Biochemist: What surface of the target does this binder cover?

Structural biologist: It covers a patch of helices, strands and loops on a DUF1398 domain-containing protein from Chloroflexota, where aromatic and aliphatic side chains lie among polar and charged ones. The binder is a nanobody of 122 residues.

Biochemist: Here are the sequences, each numbered sequentially along its chain, with no antibody numbering scheme.

Target: MFTLAQMNELHDRLGNAETLQIYLQALNAIGVDTFSSFITDGHSEFLGKDGQKVVSPPAHEILTVATTSNREKFMEHLDRHLQGKTNYLEMSKGLAESGIAKWTFDTNRMMVTYYDKADNEMLAEEVK

Starting nanobody: QWQLVESGGGLVQAGGSLRLSCTASGFISSDVQIGWYRQTAGNEREWVAAIDSEGSTNYADSVKGRFTISRDNAKNTVYLQMNSLKPEDTAVYYCAALKDNRPRAFFVFLYWGQGTPVTVSS

Predicted structure:
């Protein structure tokens, strides 16, 4: 059974973009199957087998997620973030304005999927 | 290892002022975003203010113009100066650290202090 303390310890060592693949592998090793980050307030939900769930507290101010998604703006903000040009909050604000409500990492498949408010899949990519 | 300790809470009359302190240990506070949150009984924690590693500040609408967040790097401490306090500002105030990962971060955890209670009497 994984705990928020274990999540915090792993994040402290491995939670940057250069170690993301290793971080996801470590989460999988302790039983986390998926985790989702919610753009509205920055909390995350970590889900394991048999319905285990750990929820982080909110990380930032309430952001309004646009009800109409804009794929072009989303891709632009995501690309800037992947190039290291934005931090987490800057990316979250840009994605919120673009209509993205959450993203989900699958630690078994090593995939990230981005969703709008209606749970439509906007992009799915392999974590490299 | 990372620790945050809040202090400076207490009882104050409406219209008064109070300064909260958040002292960090185990890390350099100016390397990360530090935020203040508050919580009333039976409610979720609400964000109040933040200062990032570049010194930029942001505030919740409910406190703009009354609260000021600042940093003293020599003391590894972040302050929340609370002026023109109202009874609705009564809460337990928490500081929290968010690592400011400028390159490609996709999620964050906050590292929380223990909280310091503030009561504003009418």
């Amino acid at each position: 059974m994984f705990t928020l303390a274990q999540m915090n310890e792993l994040h402290d060592r491995l939670g940057n973009a250069e170690t993301l693949q290793i971080y996801l592998q470590a989460l999988n090793a302790i039983g986390v199957d998926t985790f989702s980050s919610f753009i509205t307030d920055g909390h995350s939900e970590f889900l394991g087998k048999d319905g285990q769930k750990v929820v982080s507290p909110p990380a930032h101010e309430i952001l309004t997620v646009a009800t109409t998604s804009n794929r072009e703006k989303f891709m632009e903000h995501l690309d800037r973030h992947l190039q290291g040009k934005t931090n987490y909050l800057e990316m979250s604000k840009g994605l919120a304005e673009s209509g993205i409500a959450k993203w989900t990492f699958d630690t078994n498949r090593m995939m990230v999927t981005y969703y709008d408010k209606a749970d439509n899949e906007m992009l799915a990519e392999e974590v490299k | 290892q990372w620790q945050l300790v809040e202090s400076g809470g207490g009882l104050v009359q409406a219209g008064g002022s109070l300064r909260l302190s958040c002292t960090a240990s185990g890390f350099i506070s100016s390397d990360v975003q530090i935020g203040w949150y508050r919580q009333t009984a039976g409610n979720e924690r609400e964000w109040v203010a933040a200062i990032d590693s570049e010194g930029s500040t942001n505030y919740a609408d409910s406190v703009k113009g009354r609260f000021t967040i600042s940093r003293d790097n020599a003391k590894n401490t972040v302050y929340l100066q609370m002026n023109s306090l109202k009874p609705e500002d009564t809460a337990v105030y928490y500081c929290a650290a968010l690592k400011d990962n400028r390159p490609r971060a996709f999620f964050v955890f906050l590292y929380w202090g223990q909280g310091t209670p503030v009561t504003v009497s009418s």

Structural biologist: All the structures and outcomes we discuss come from a prediction model, and real binding may differ.

Biochemist: What happens with N58E, in the binder's CDR2?

Structural biologist: Asn58 hydrogen-bonds to the target's Glu61. The mutant scores below the starting design, which serves as our reference, meaning the best design so far. It has no reliable pose, but repulsion between two neighbouring carboxylates is a likely cause.

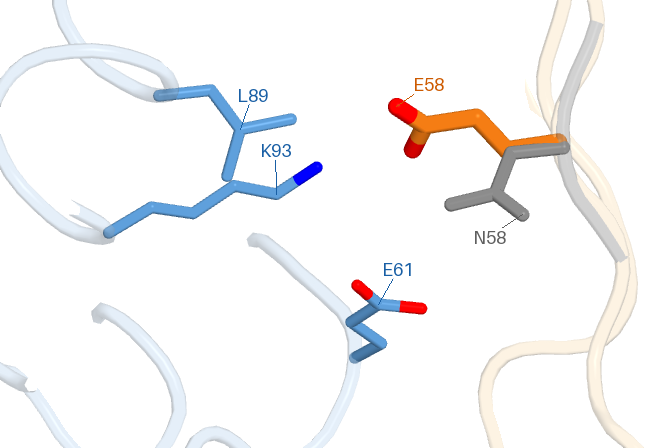
N58E is laid onto the earlier design's pose, with the old side chain in gray, the new one in orange, and target Glu61, Leu89 and Lys93 in blue. Dashes in these pictures mark polar contacts in a single prediction; some don't hold up in repeat predictions, and the text doesn't count them.

Biochemist: And the opposite charge, N58R?

Structural biologist: This replaces the same hydrogen-bond partner of target Glu61, and the mutant scores about level with the reference, so Asn58 stays. Arg58 forms a salt bridge with Glu61. Perhaps the cost of desolvating and ordering a long side chain cancels the attraction.

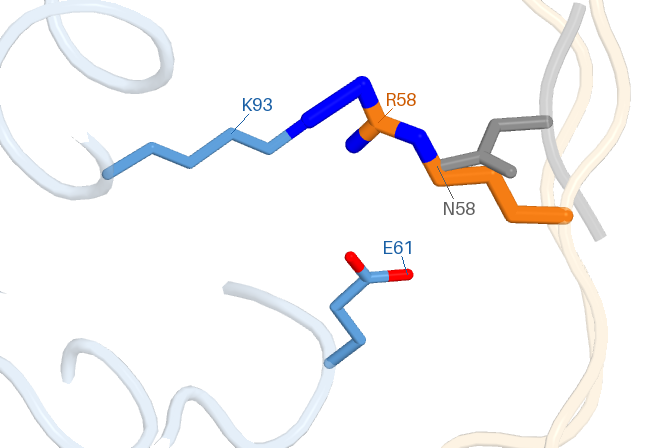
N58R is shown with target Glu61 and Lys93.

Biochemist: In CDR3, what about R104G/L110D?

Structural biologist: Arg104 lies against target Ala17, Leu82 and Gly84, and Leu110 against target Ala59. The pair is predicted to diminish binding and is dropped. No dependable pose emerges. Aspartate may suit a nonpolar contact poorly, but this mutant alone cannot separate the two replacements.

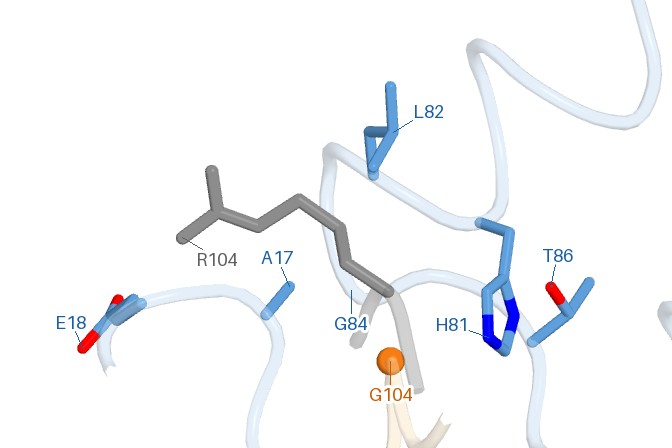
R104G is shown with target Ala17, His81, Leu82, Gly84 and Thr86.

Biochemist: What does R104G do by itself?

Structural biologist: It removes the side chain resting on target Ala17, Leu82 and Gly84, and predicted binding is essentially unchanged, so the reference keeps arginine. The Gly104 backbone hydrogen-bonds to target His81 and the backbone of Thr86, while binder Pro103 settles against target Gly84. These contacts may compensate, which casts suspicion on L110D, or the combination, in the previous mutant.

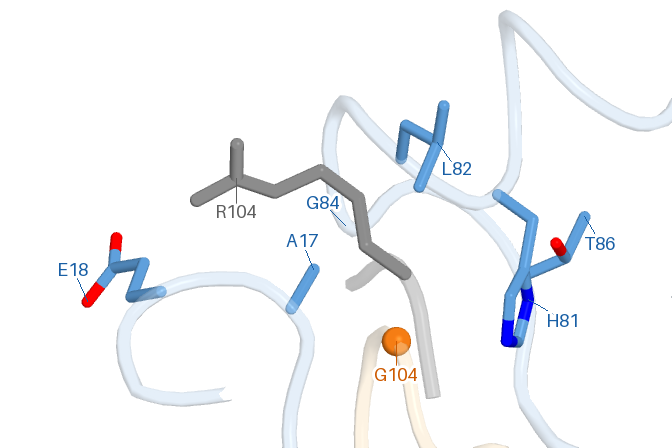
R104G appears beside target His81, Leu82, Gly84 and Thr86.

Biochemist: How does A105S fare, one residue along?

Structural biologist: Ala105 hydrogen-bonds through its backbone to target His81. The mutant ties with the reference, near enough, and is not kept. Serine preserves that bond, as one might expect of a main-chain interaction. Binder Phe106 gains packing against target Trp103, with no evident benefit.

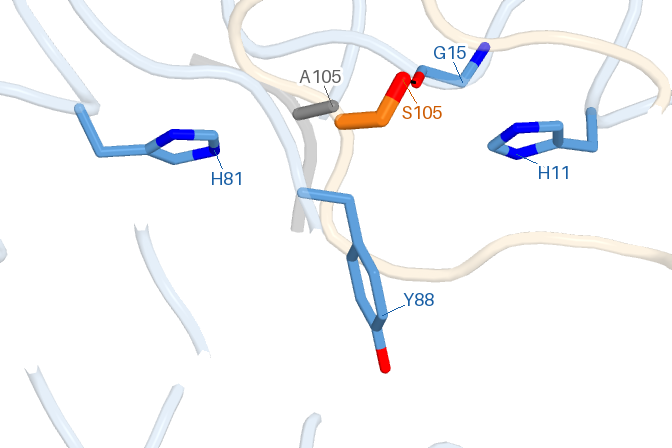
A105S is shown with target His11, Gly15, His81 and Tyr88.

Biochemist: And F106S?

Structural biologist: Phe106 sits among target Leu20, His81, Leu82, Met91 and Phe105, and its backbone hydrogen-bonds to target Trp103. The mutant underperforms in silico and cannot be placed with confidence. A small, polar serine presumably cannot fill the largely hydrophobic pocket that the ring occupies.

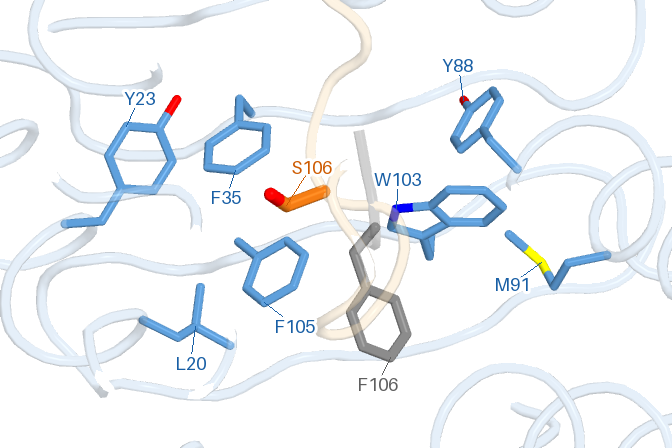
F106S is shown among target Leu20, Met91, Trp103 and Phe105.

Biochemist: What comes of V108K/F109I, further along CDR3?

Structural biologist: Val108 touches target Tyr88, while Phe109 contacts target Met7, Asn8, His11 and Phe46. This mutant is inferior by the score, so the starting design remains the reference. The pose is uncertain. Burying a lysine's charge or losing a broad aromatic face could each be responsible.

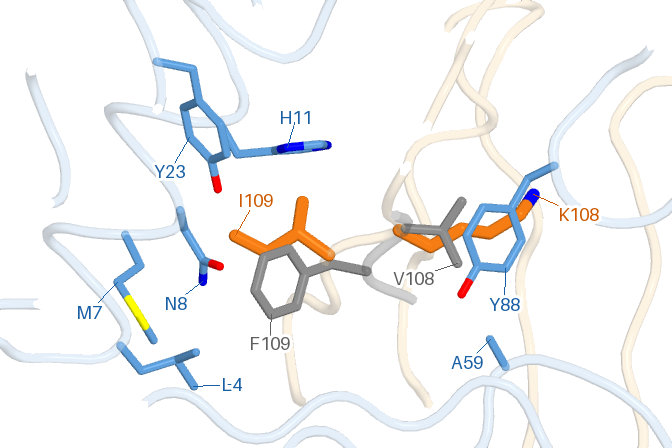
V108K/F109I is shown with target Met7, Asn8, His11 and Tyr88.

Biochemist: Back at position 104, what about R104V?

Structural biologist: Valine replaces the arginine that meets target Ala17, Leu82 and Gly84. The mutant is predicted to bind more weakly, with no trustworthy pose. Since glycine is tolerated in this same background, losing arginine seems an insufficient explanation. Valine's branching close to the backbone may crowd the site or strain the loop.

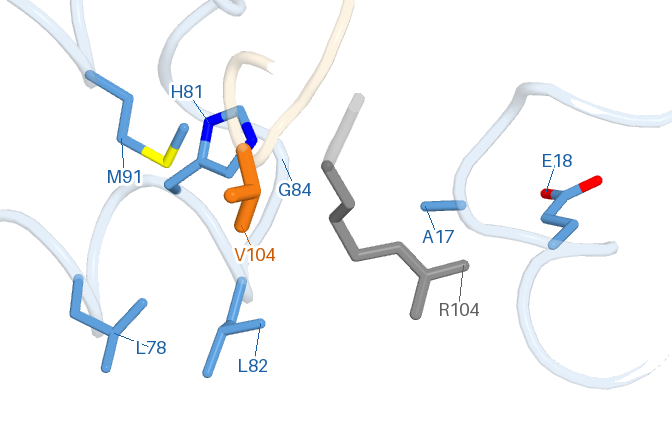
R104V is laid onto the earlier design's pose near target Ala17, His81, Leu82 and Gly84.

Biochemist: What does K99I do, early in CDR3?

Structural biologist: Lys99 only grazes target Asp12. The mutant scores above the reference and takes its place. Ile99 makes no persistent target contact, but its neighbour Asp100 now rests against target Asn87 and Tyr88 and hydrogen-bonds to the backbone of Leu89. The benefit therefore seems indirect, perhaps through a change in the loop's preferred shape.

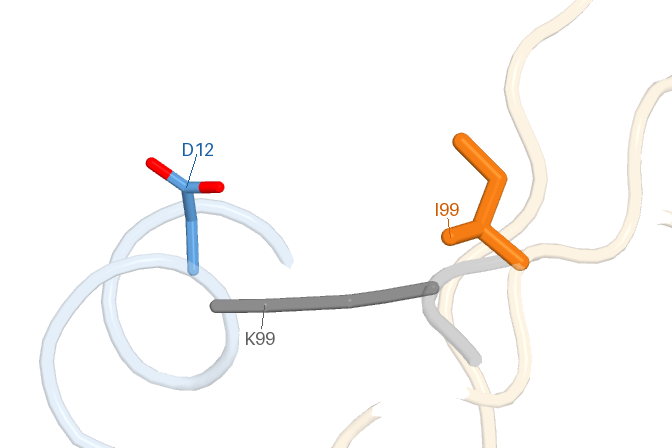
K99I is shown with target Asp12.

Biochemist: With Ile99 in place, what does F106S do?

Structural biologist: Here Phe106 contacts target Leu20, Leu82 and Phe105, and retains its backbone bond to Trp103. The mutant scores far below the reference and has no reliable pose. Serine loses in both backgrounds, which suggests that the ring is a central hydrophobic anchor.

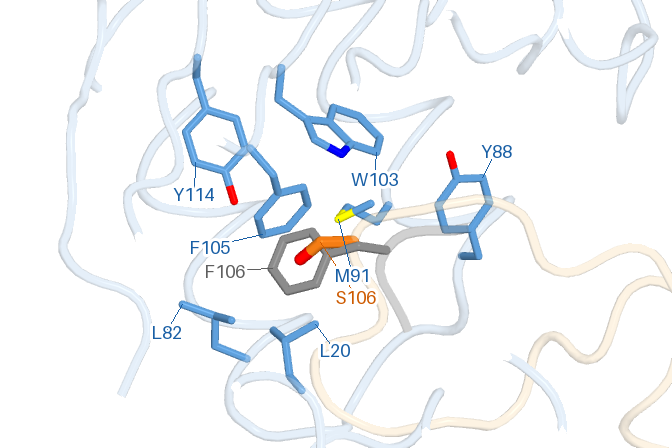
F106S appears with target Leu20, Leu82, Trp103 and Phe105.

Biochemist: And R104Q/F107T?

Structural biologist: In this reference, Arg104 adds a salt bridge with target Glu18 to its contacts with Ala17, Leu82 and Gly84. Phe107 nestles against target His11, Tyr23 and Phe35. The mutant underperforms in silico, and its placement is unresolved. Glutamine lacks the charge and threonine lacks the ring, so either loss might matter.

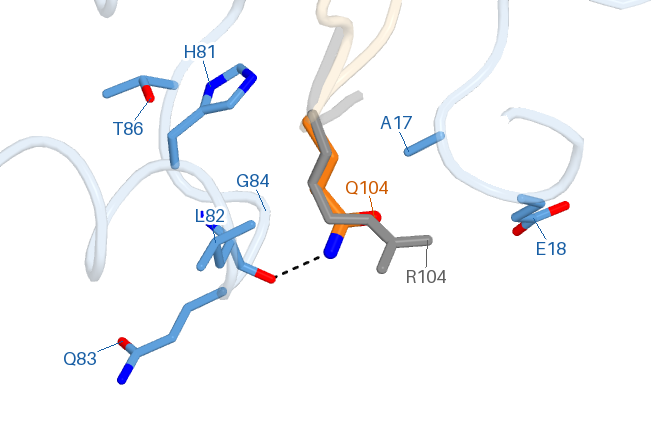
R104Q is shown with target Ala17, Glu18, Leu82 and Gly84.

Biochemist: What about L98N, at the base of CDR3?

Structural biologist: Leu98 leans on target Leu89. The replacement is predicted to diminish binding greatly, and no convincing pose results. Asparagine is similar in size but polar, so it probably spoils the contact between the leucines, and it may also unsettle the loop's base.

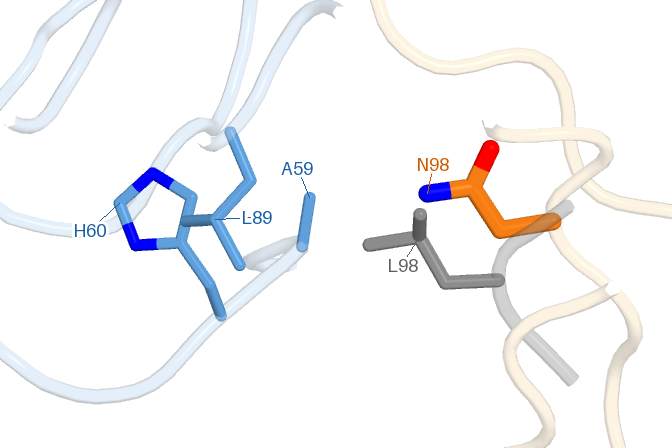
L98N is shown with target Ala59, His60 and Leu89.

Biochemist: How does R104G behave in the Ile99 background?

Structural biologist: The arginine being removed touches target Ala17, Leu82 and Gly84 and pairs with Glu18. This time the mutant is inferior by the score, so the reference still carries only K99I. The lost salt bridge might contribute, though there is no firm pose to support that. A replacement that is neutral in one background can be costly in another.

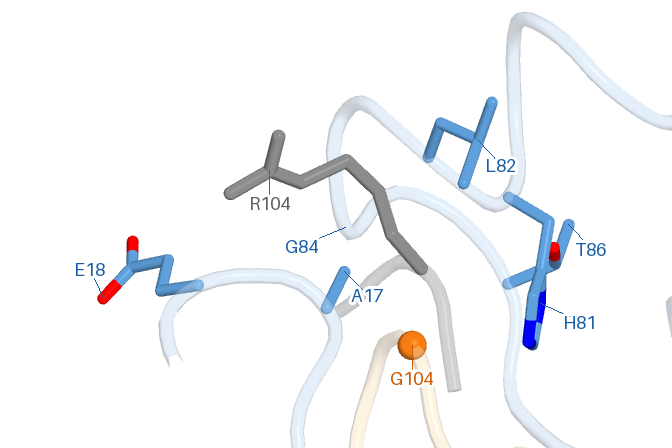
R104G is drawn with target Ala17, Glu18, Leu82 and Gly84.

Biochemist: What happens with P103K/V108P?

Structural biologist: Within CDR3, Pro103 just brushes target Ala17, and Val108 contacts target Tyr88. The mutant is predicted to bind more tightly and becomes the reference. Lys103 likewise hardly reaches Ala17, whereas Pro108 fits against target Ala59 and Tyr88 and hydrogen-bonds through its backbone to His11.

Elsewhere, binder Asp100 gains a backbone bond to target Asn87, and binder Phe109 meets target Gly15. Binder Arg102 trades its bonds to the backbone of target His11 and Asp12 for one to Asn16, and binder Phe106 loses its backbone bond to target Trp103. Proline at 108 may hold the loop in a suitable shape, but removing proline at 103 could also help, so neither replacement can take the credit alone.

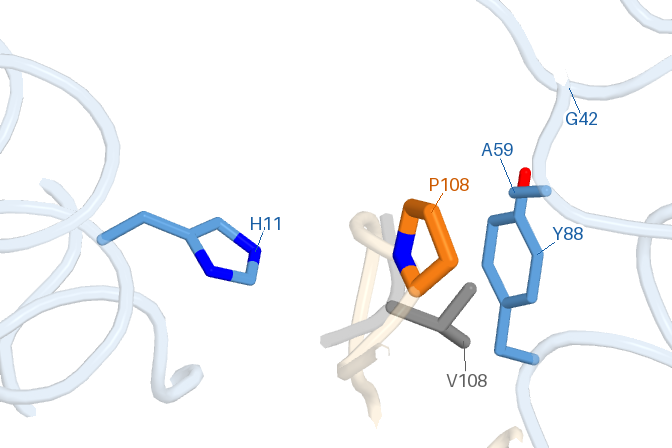
V108P is shown with target His11, Gly42, Ala59 and Tyr88.

Biochemist: And R104G on this reference?

Structural biologist: Arg104 still lies on target Ala17, Leu82 and Gly84, now without the salt bridge. The mutant scores below the reference, so arginine stays. Gly104 bonds backbone to backbone with target Thr86. Binder Lys103 gains a salt bridge with target Glu90, binder Trp47 meets target His60, and binder Arg102 switches from target Asn16 to the backbone of His11.

Meanwhile, binder Tyr37 and Asp100 lose their packing against target Pro58 and Tyr88, respectively. The Glu18 salt bridge cannot explain this result, so arginine's packing, or its firmer backbone compared with glycine, may matter more in the remodelled loop.

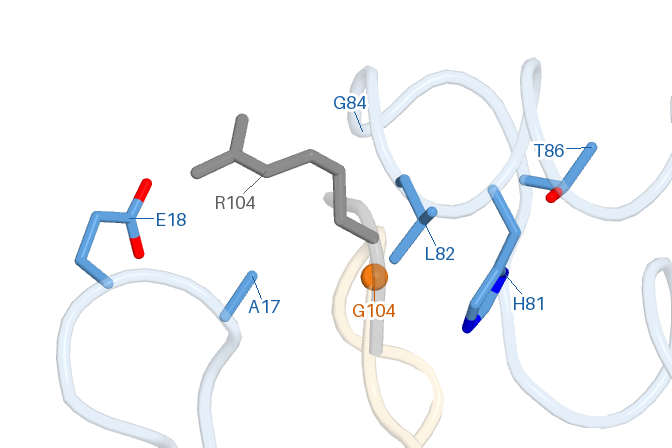
R104G is shown near target Ala17, Leu82, Gly84 and Thr86.

Biochemist: What does D100T do?

Structural biologist: Asp100, in CDR3, lies against target Asn87 and Tyr88. It hydrogen-bonds to Asn87 through both backbone and side chain, and also to the backbone of target Tyr88 and Leu89. The mutant outperforms the reference in silico and is carried forward. Thr100 keeps only the backbone bond to Asn87. Binder Leu98 regains contact with target Leu89, while binder Phe106 and Trp112 lose contact with target Tyr114 and Pro57, respectively.

These contacts do not readily explain the gain. Possibly a neutral threonine costs less to remove from water than a charged aspartate.

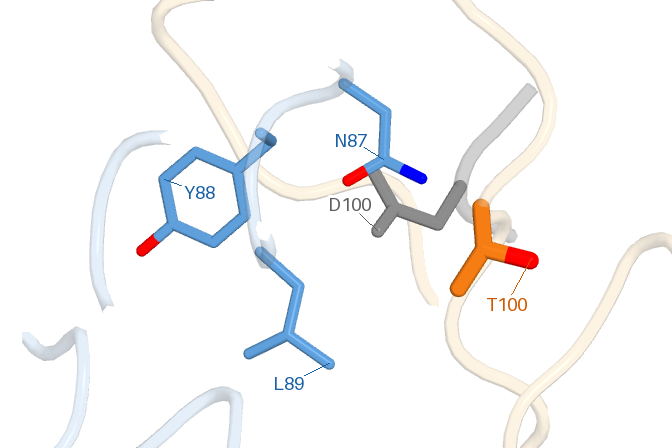
D100T is shown with target Asn87, Tyr88 and Leu89.

Biochemist: Which design is best overall?

Structural biologist: The one carrying K99I/D100T/P103K/V108P, which scores far above the start and has a confidently predicted interface.

Final nanobody: QWQLVESGGGLVQAGGSLRLSCTASGFISSDVQIGWYRQTAGNEREWVAAIDSEGSTNYADSVKGRFTISRDNAKNTVYLQMNSLKPEDTAVYYCAALITNRKRAFFPFLYWGQGTPVTVSS

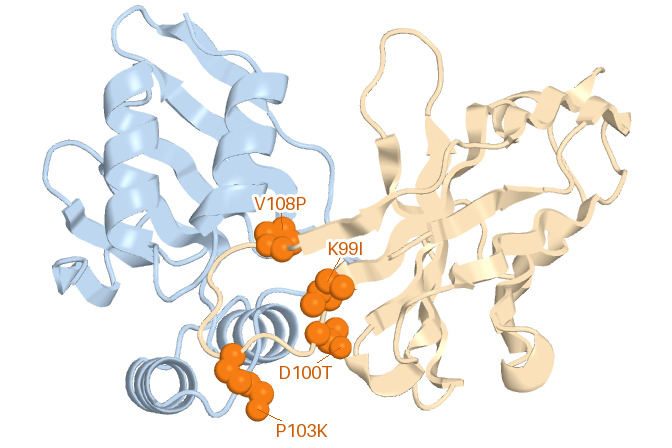
The whole final complex is shown with the target in pale blue, the binder in pale orange, and side chains that differ from the start as orange spheres.

Biochemist: So what does this target want from a binder?

Structural biologist: The predictions favor a CDR3 with hydrophobic anchors. The clearest cases are an aromatic ring at 106, among target Leu20, Leu82, Met91, Trp103 and Phe105, and leucine at 98, against target Leu89. Binder Phe107, Phe109 and Leu110 extend the nonpolar contact toward target Tyr23, His11 and Ala59, though the evidence for keeping them comes from double mutants.

Around those anchors, the predictions favor isoleucine at 99, threonine at 100, and Lys103 together with Pro108, in a loop whose backbone hydrogen-bonds to target His11, His81, Thr86 and Asn87. Arginine is the safest choice at 104. Outside CDR3, a neutral asparagine at 58 suffices for target Glu61. The framework's Tyr37 and Trp47 cover the target loop from Pro58 to Ile62, although no mutant tests them.

The predictions argue against acid at 58, valine at 104, and glycine there once the loop is remodelled. Aspartate at 110 and lysine at 108 are suspect, with less certainty. Above all, they disfavor trading the hydrophobic side chains at 98 and 106 for small polar ones.